# Shaping a nanobody against a cyanobacterial monooxygenase

The target is an antibiotic biosynthesis monooxygenase from Cyanobacteriota. Its binding site spans helices, strands and a loop, mixing hydrophobic side chains with acidic ones. The binder is a 115-residue nanobody, numbered sequentially along its chain rather than by an antibody convention. Every structure and binding outcome here comes from computation, not experiment.

Target sequence: MTILTVIARIQAKPGMEKQMQQDLLDIVKPTRSEAGCITFDLLTDTNNPTIFMLYENWESQAALDAHFEQPYVKRVLAAYEVTLAEPIVANFLRKIEP

Starting nanobody: QVQLVESGGALVQPGGSLRLSCAASGFTVSSFLLRWYRQAPGKEREWVAGMITVYNAKSYEDSVKGRFTISRDDARNTVYLQMNSLKPEDTAVYYCNVFSRRSYWGQGTQVTVSS

In silico complex, binder last:
Amino acid sequence: MTILTVIARIQAKPGMEKQMQQDLLDIVKPTRSEAGCITFDLLTDTNNPTIFMLYENWESQAALDAHFEQPYVKRVLAAYEVTLAEPIVANFLRKIEP
Amino acid sequence: QVQLVESGGALVQPGGSLRLSCAASGFTVSSFLLRWYRQAPGKEREWVAGMITVYNAKSYEDSVKGRFTISRDDARNTVYLQMNSLKPEDTAVYYCNVFSRRSYWGQGTQVTVSS
Repeated sequence: MTILTVIARIQAKPGMEKQMQQDLLDIVKPTRSEAGCITFDLLTDTNNPTIFMLYENWESQAALDAHFEQPYVKRVLAAYEVTLAEPIVANFLRKIEP
Repeated sequence: QVQLVESGGALVQPGGSLRLSCAASGFTVSSFLLRWYRQAPGKEREWVAGMITVYNAKSYEDSVKGRFTISRDDARNTVYLQMNSLKPEDTAVYYCNVFSRRSYWGQGTQVTVSS
């Protein structure tokens, strides 16, 4: 079973930091309850309040696909029209073991 | 200078297939969100399919799952919607939408499924 690890960088427009944080926070608990979600952590940059990160682990691409079909996720995606400063950057990662 | 142009809409019989194209100029289609919407006469515009490029994730409205496939061709800067097993209820104007820092919309292309 191949775990999908994703780190996404999400930058809010200046003045939209609190709204972006609330939008993302609202999906943390429901996302963690989804089938195939292993990790879903919301992080903020300690020096730049516009920068948020999502640290995610998923059991499969199918689980990740299903995540983006959720109504609460679609609402956040729509909100990005107002809140997002730059296109989201994401890296798909693999853990390297010693 | 930014433009999205849909094409491929046609009259087709039930059970048929169509491939819609959405060609972009002035920006790259693989920016963030690629979406297809449709609007039937007298109805609200509804979301049909989406792709989150950075997650390589695809999603579909329930009534089209297994019949429609969203895809892209970065070399041609084009988004596609492959529509199989078409039904009369799929009749609508189909719109391409691309979001990066803002939304861009195409003009729409008419799909009519009728015997």

Each step makes one substitution in the best design so far and is judged against that design.

## Contacts across the CDR loops

Step 1. What does L to I at position 33 do, where the binder's CDR1 leucine only grazes target L77?

Result: The predicted effect is neutral, and leucine stays. Isoleucine rests more fully against L77, but this brings no evident benefit.

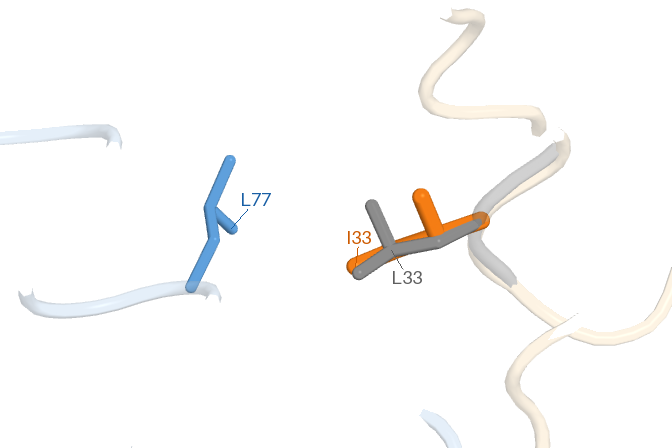
L to I at position 33 beside target L77, with the old side chain gray, the new one orange and target residues blue. The close-ups each come from a single predicted structure, whose polar contacts are dashed; only those that persist from model to model count as bonds in the text.

Step 2. Binder A57, in CDR2, lies against target F68. What follows from A to S at position 57?

Result: The predicted effect is positive, and the substitution is kept. Serine holds the F68 contact and hydrogen-bonds to target D65. Its hydroxyl probably helps by supplying a polar partner with little added bulk.

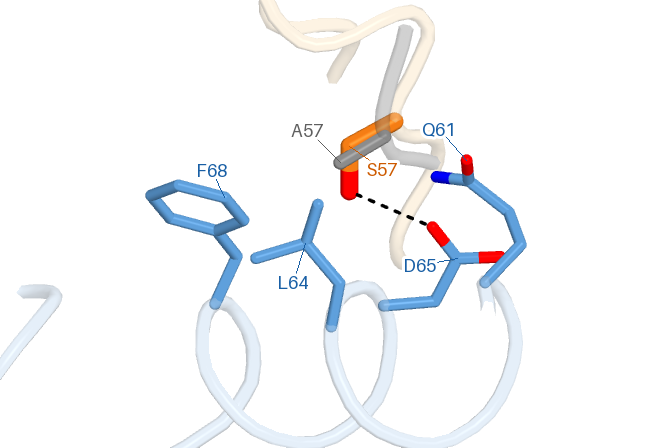
A to S at position 57, with target Q61, L64, D65 and F68.

Step 3. In CDR3, binder S100 brushes target L84 and P87. How does S to V at position 100 fare?

Result: No real change is predicted, so serine remains. Valine merely skims P87, suggesting that this position is too peripheral for the added hydrophobic surface to matter.

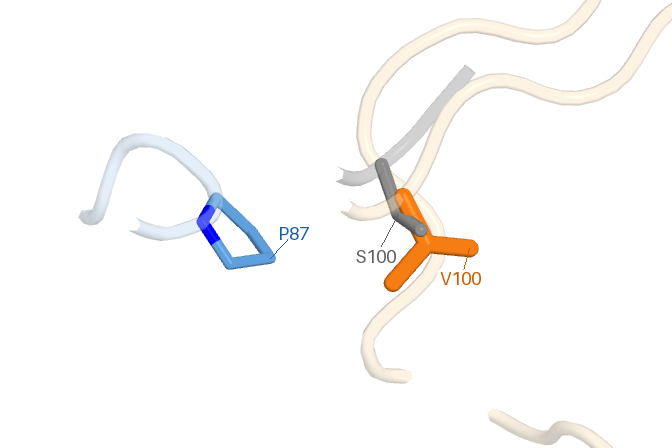
S to V at position 100, with target P87.

## CDR2 between helix and strands

Step 4. What comes of S to A at position 59, where the binder's serine sits against target E69?

Result: This has a positive predicted effect and is carried forward. Alanine touches both E69 and F68, and its methyl group likely suits the aromatic ring better than a hydroxyl does.

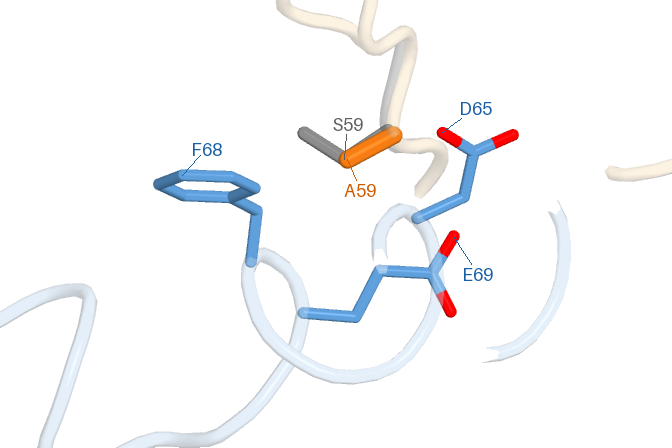
S to A at position 59, with target D65, F68 and E69.

Step 5. Binder V54 contacts target I88 and A90. What happens with V to P at position 54?

Result: The predicted effect is positive, and proline joins the best design so far. It retains only I88, while binder F32 loses contact with target L77 and binder S103 loses its hydrogen bond to target E81. These contacts do not explain the gain, though proline may stiffen CDR2 in a useful shape.

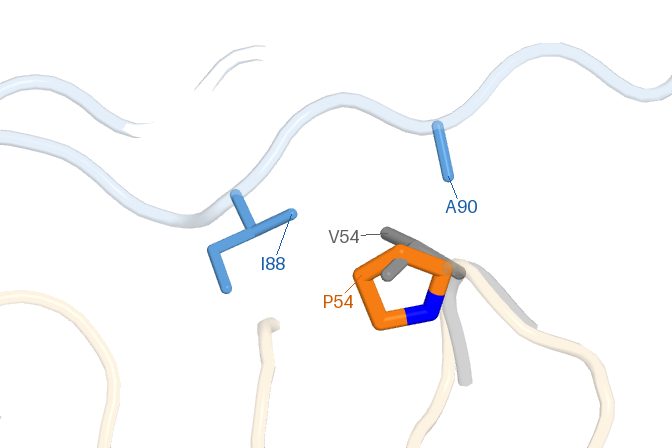
V to P at position 54, with target I88 and A90.

Step 6. Binder Y55 nestles among target V6, E56, L64 and F68, hydrogen-bonding to E56 and, through a backbone interaction, to Q61. What does Y to F at position 55 do?

Result: Here the predicted effect is negative, and tyrosine stays. Phenylalanine keeps the other contacts and adds target A8, I88 and A90, but loses E56. Extra hydrophobic contact apparently cannot replace the bond between hydroxyl and carboxylate.

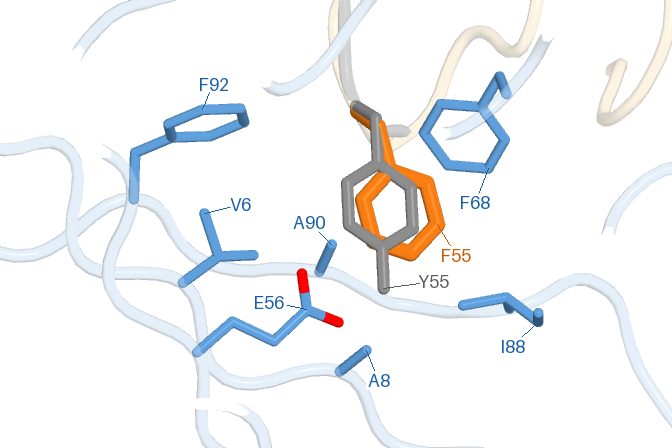
Y to F at position 55, with target V6, A8, E56, F68, I88, A90 and F92.

Step 7. How does the interface respond to I to L at position 52, where the binder's isoleucine now leans on target F68?

Result: The predicted effect is strongly negative, so isoleucine is retained. Leucine touches both F68 and L77, leaving the drop unexplained by contacts. Isoleucine's branching near the backbone may support the shape of CDR2.

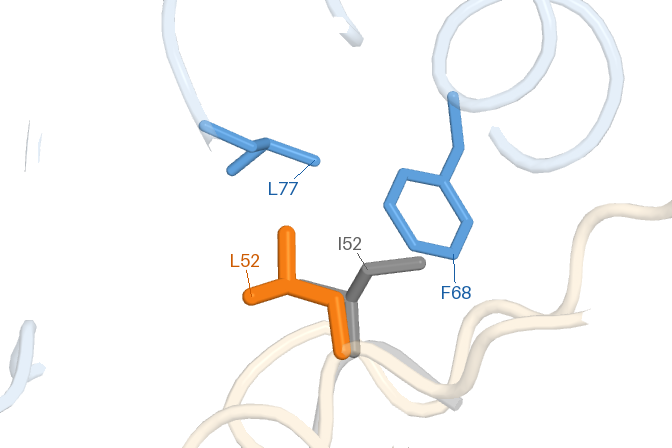
I to L at position 52, with target F68 and L77.

## CDR3 against Y80 and E81

Step 8. Binder F99 lies across target Y80 and E81. What follows from F to N at position 99?

Result: A large negative effect is predicted, and the substitution is dropped. Asparagine hardly reaches either residue, and the salt bridge from binder R35 to target E81 disappears. The ring probably provides broad packing that also steadies this neighboring charge pair.

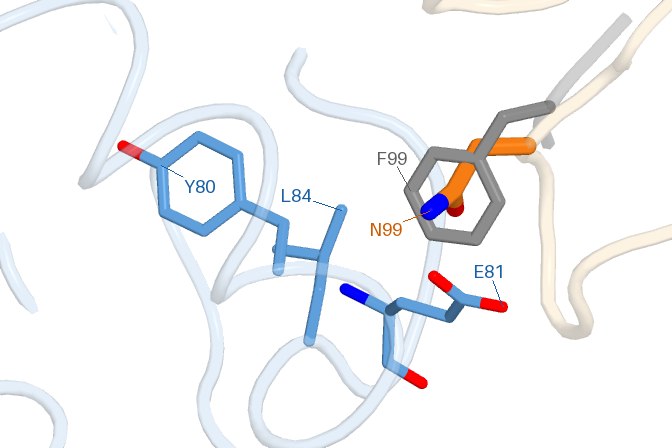
F to N at position 99, with target Y80, E81 and L84.

Step 9. What about F to D at position 99, replacing the same ring on target Y80 and E81?

Result: The predicted effect is strongly negative, and phenylalanine stays. The variant cannot be placed reliably on the target. Aspartate lacks the ring's surface, as asparagine does, and may also repel E81.

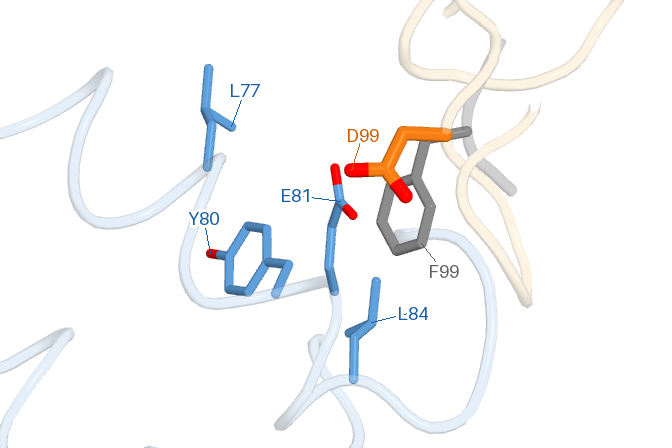
F to D at position 99, laid onto the earlier design's pose, with target L77, Y80, E81 and L84.

## CDR2 around Q61 and F68

Step 10. Binder A59 touches target F68 and E69. What does A to S at position 59 do with proline now at 54?

Result: Its predicted effect is negative, so alanine remains. Serine loses F68, and binder S57 gives up a hydrogen bond to target Q61 and packing against D65. Binder S103 regains its bond to target E81, evidently without compensating. As in step 4, a methyl seems to seat this stretch better.

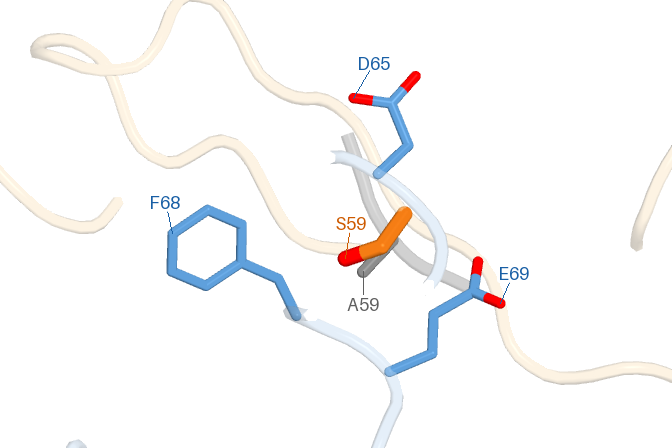
A to S at position 59, with target D65, F68 and E69.

Step 11. Binder S57 now hydrogen-bonds to target Q61 and D65 and rests against D65 and F68. How does S to D at position 57 fare?

Result: The prediction is a large negative effect, and serine is kept. No dependable binding arrangement emerges. Aspartate would probably replace a hydrogen-bond donor with a negative charge right beside acidic D65.

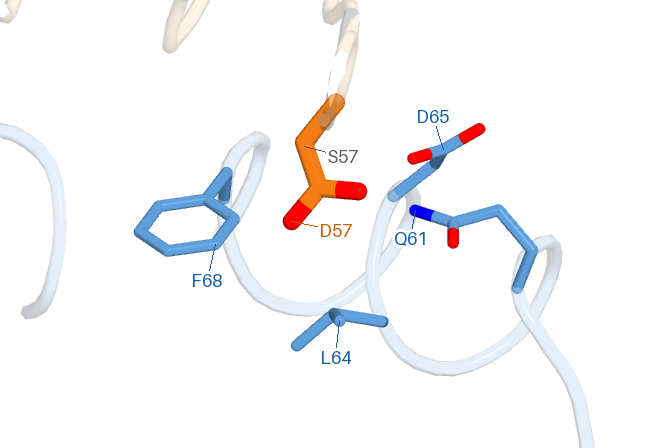
S to D at position 57, laid onto the earlier design's pose, with target Q61, L64, D65 and F68.

Step 12. What comes of N to H at position 56, where the binder's asparagine has a backbone hydrogen bond with target Q61?

Result: The predicted effect is neutral, leaving asparagine in place. Histidine preserves that bond and adds contact with target F92. A bond made through the backbone plausibly depends little on which side chain is present.

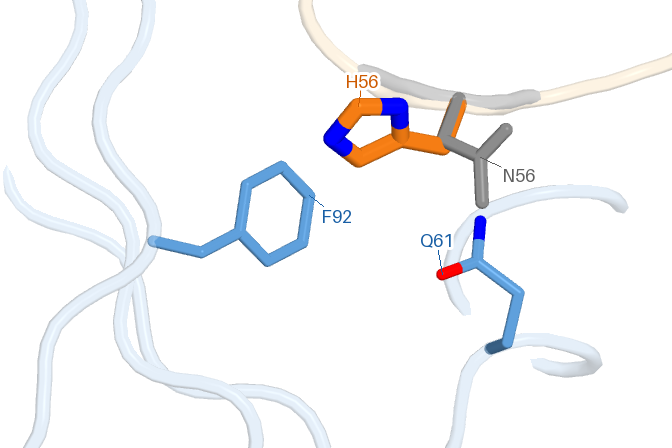
N to H at position 56, with target Q61 and F92.

Step 13. What happens with Y to M at position 55, where the binder's tyrosine contacts target V6, L64 and F68 and bonds to E56 and Q61?

Result: Methionine has a strongly negative predicted effect and is not adopted. Its position on the target is uncertain. It offers neither ring nor hydroxyl, which may be why it costs more than phenylalanine.

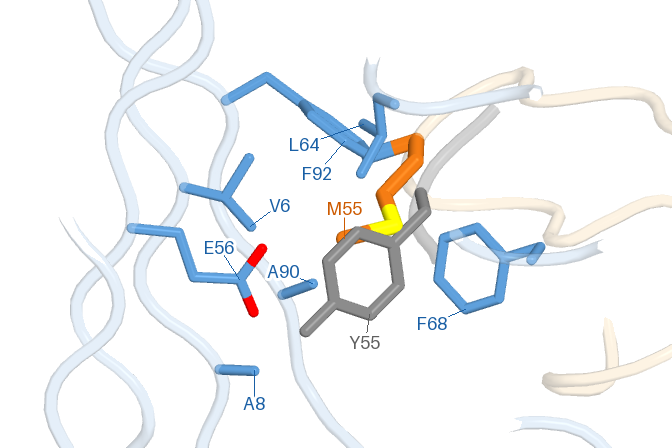
Y to M at position 55, with target V6, A8, E56, L64, F68, A90 and F92.

## CDR1 and the pocket at E56

Step 14. Binder R35, in CDR1, forms a salt bridge with target E81. What does R to E at position 35 do?

Result: The predicted effect is negative, and arginine stays. Glutamate makes no lasting target contact, probably because reversing the charge turns attraction into repulsion.

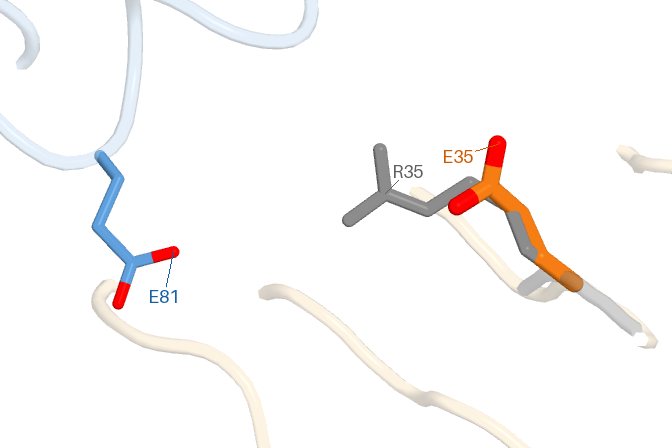
R to E at position 35, with target E81.

Step 15. Binder L33 now rests against target L77. What follows from L to V at position 33?

Result: A negative effect is predicted, so leucine remains. Valine only grazes L77. Binder S57 also loses its bond to target Q61 and its packing on D65, and binder A59 loses target F68. The smaller side chain may let the nanobody shift, a cost not seen with leucine-sized isoleucine.

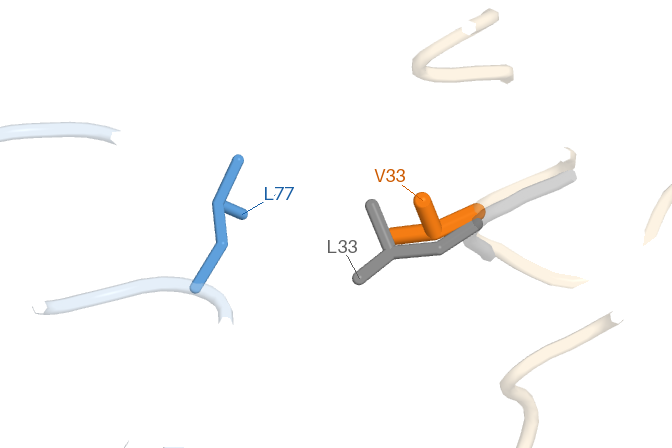
L to V at position 33, with target L77.

Step 16. How does Y to R at position 55 fare, replacing the binder tyrosine that sits among target V6, L64 and F68 and bonds to E56 and Q61?

Result: The predicted effect is strongly negative, and tyrosine is retained. No trustworthy complex is obtained. Arginine could in principle pair with E56, but its flexible, charged side chain probably suits the otherwise hydrophobic pocket poorly.

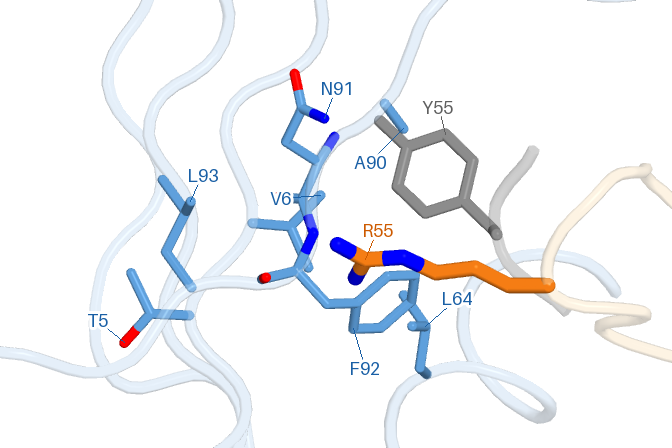
Y to R at position 55, laid onto the earlier design's pose, with target T5, V6, L64, A90, N91, F92 and L93.

## The whole interface

The best design overall carries A to S at position 57, S to A at position 59 and V to P at position 54. Its predicted binding is far better than the starting nanobody's, and its interface is modelled with confidence.

Final nanobody: QVQLVESGGALVQPGGSLRLSCAASGFTVSSFLLRWYRQAPGKEREWVAGMITPYNSKAYEDSVKGRFTISRDDARNTVYLQMNSLKPEDTAVYYCNVFSRRSYWGQGTQVTVSS

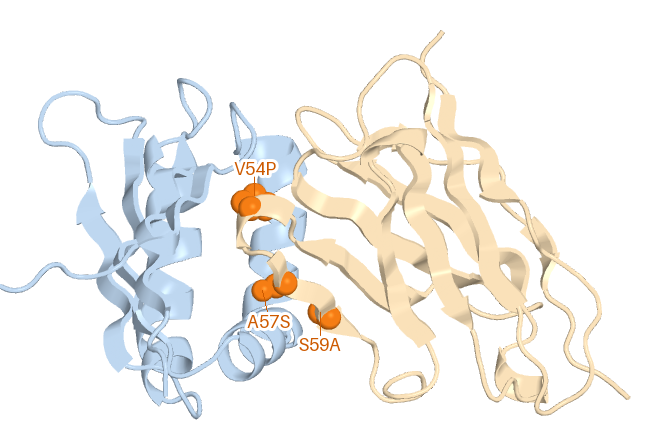
The whole final complex, with the target pale blue, the binder pale orange and side chains that differ from the start as orange spheres.

The predictions favor aromatic anchors on the binder: Y55, whose ring fills a hydrophobic pocket while its hydroxyl reaches target E56, and F99 against target Y80 and E81. Around target F68, they favor isoleucine at binder position 52, a small hydrogen-bond donor at 57 and alanine at 59. Proline is preferred to valine at 54, and leucine or isoleucine to valine at 33. A positive charge at 35 complements target E81.

Binder F32 on the target's hydrophobic patch, and the salt bridges from binder K65 and R101 to target E69 and E86, also feature in the model but are untested. Binder positions 56 and 100 tolerate the substitutions tried. The predictions argue against acidic side chains at 35, 57 or 99, against removing either aromatic anchor, and against assuming that more contacts make a better design.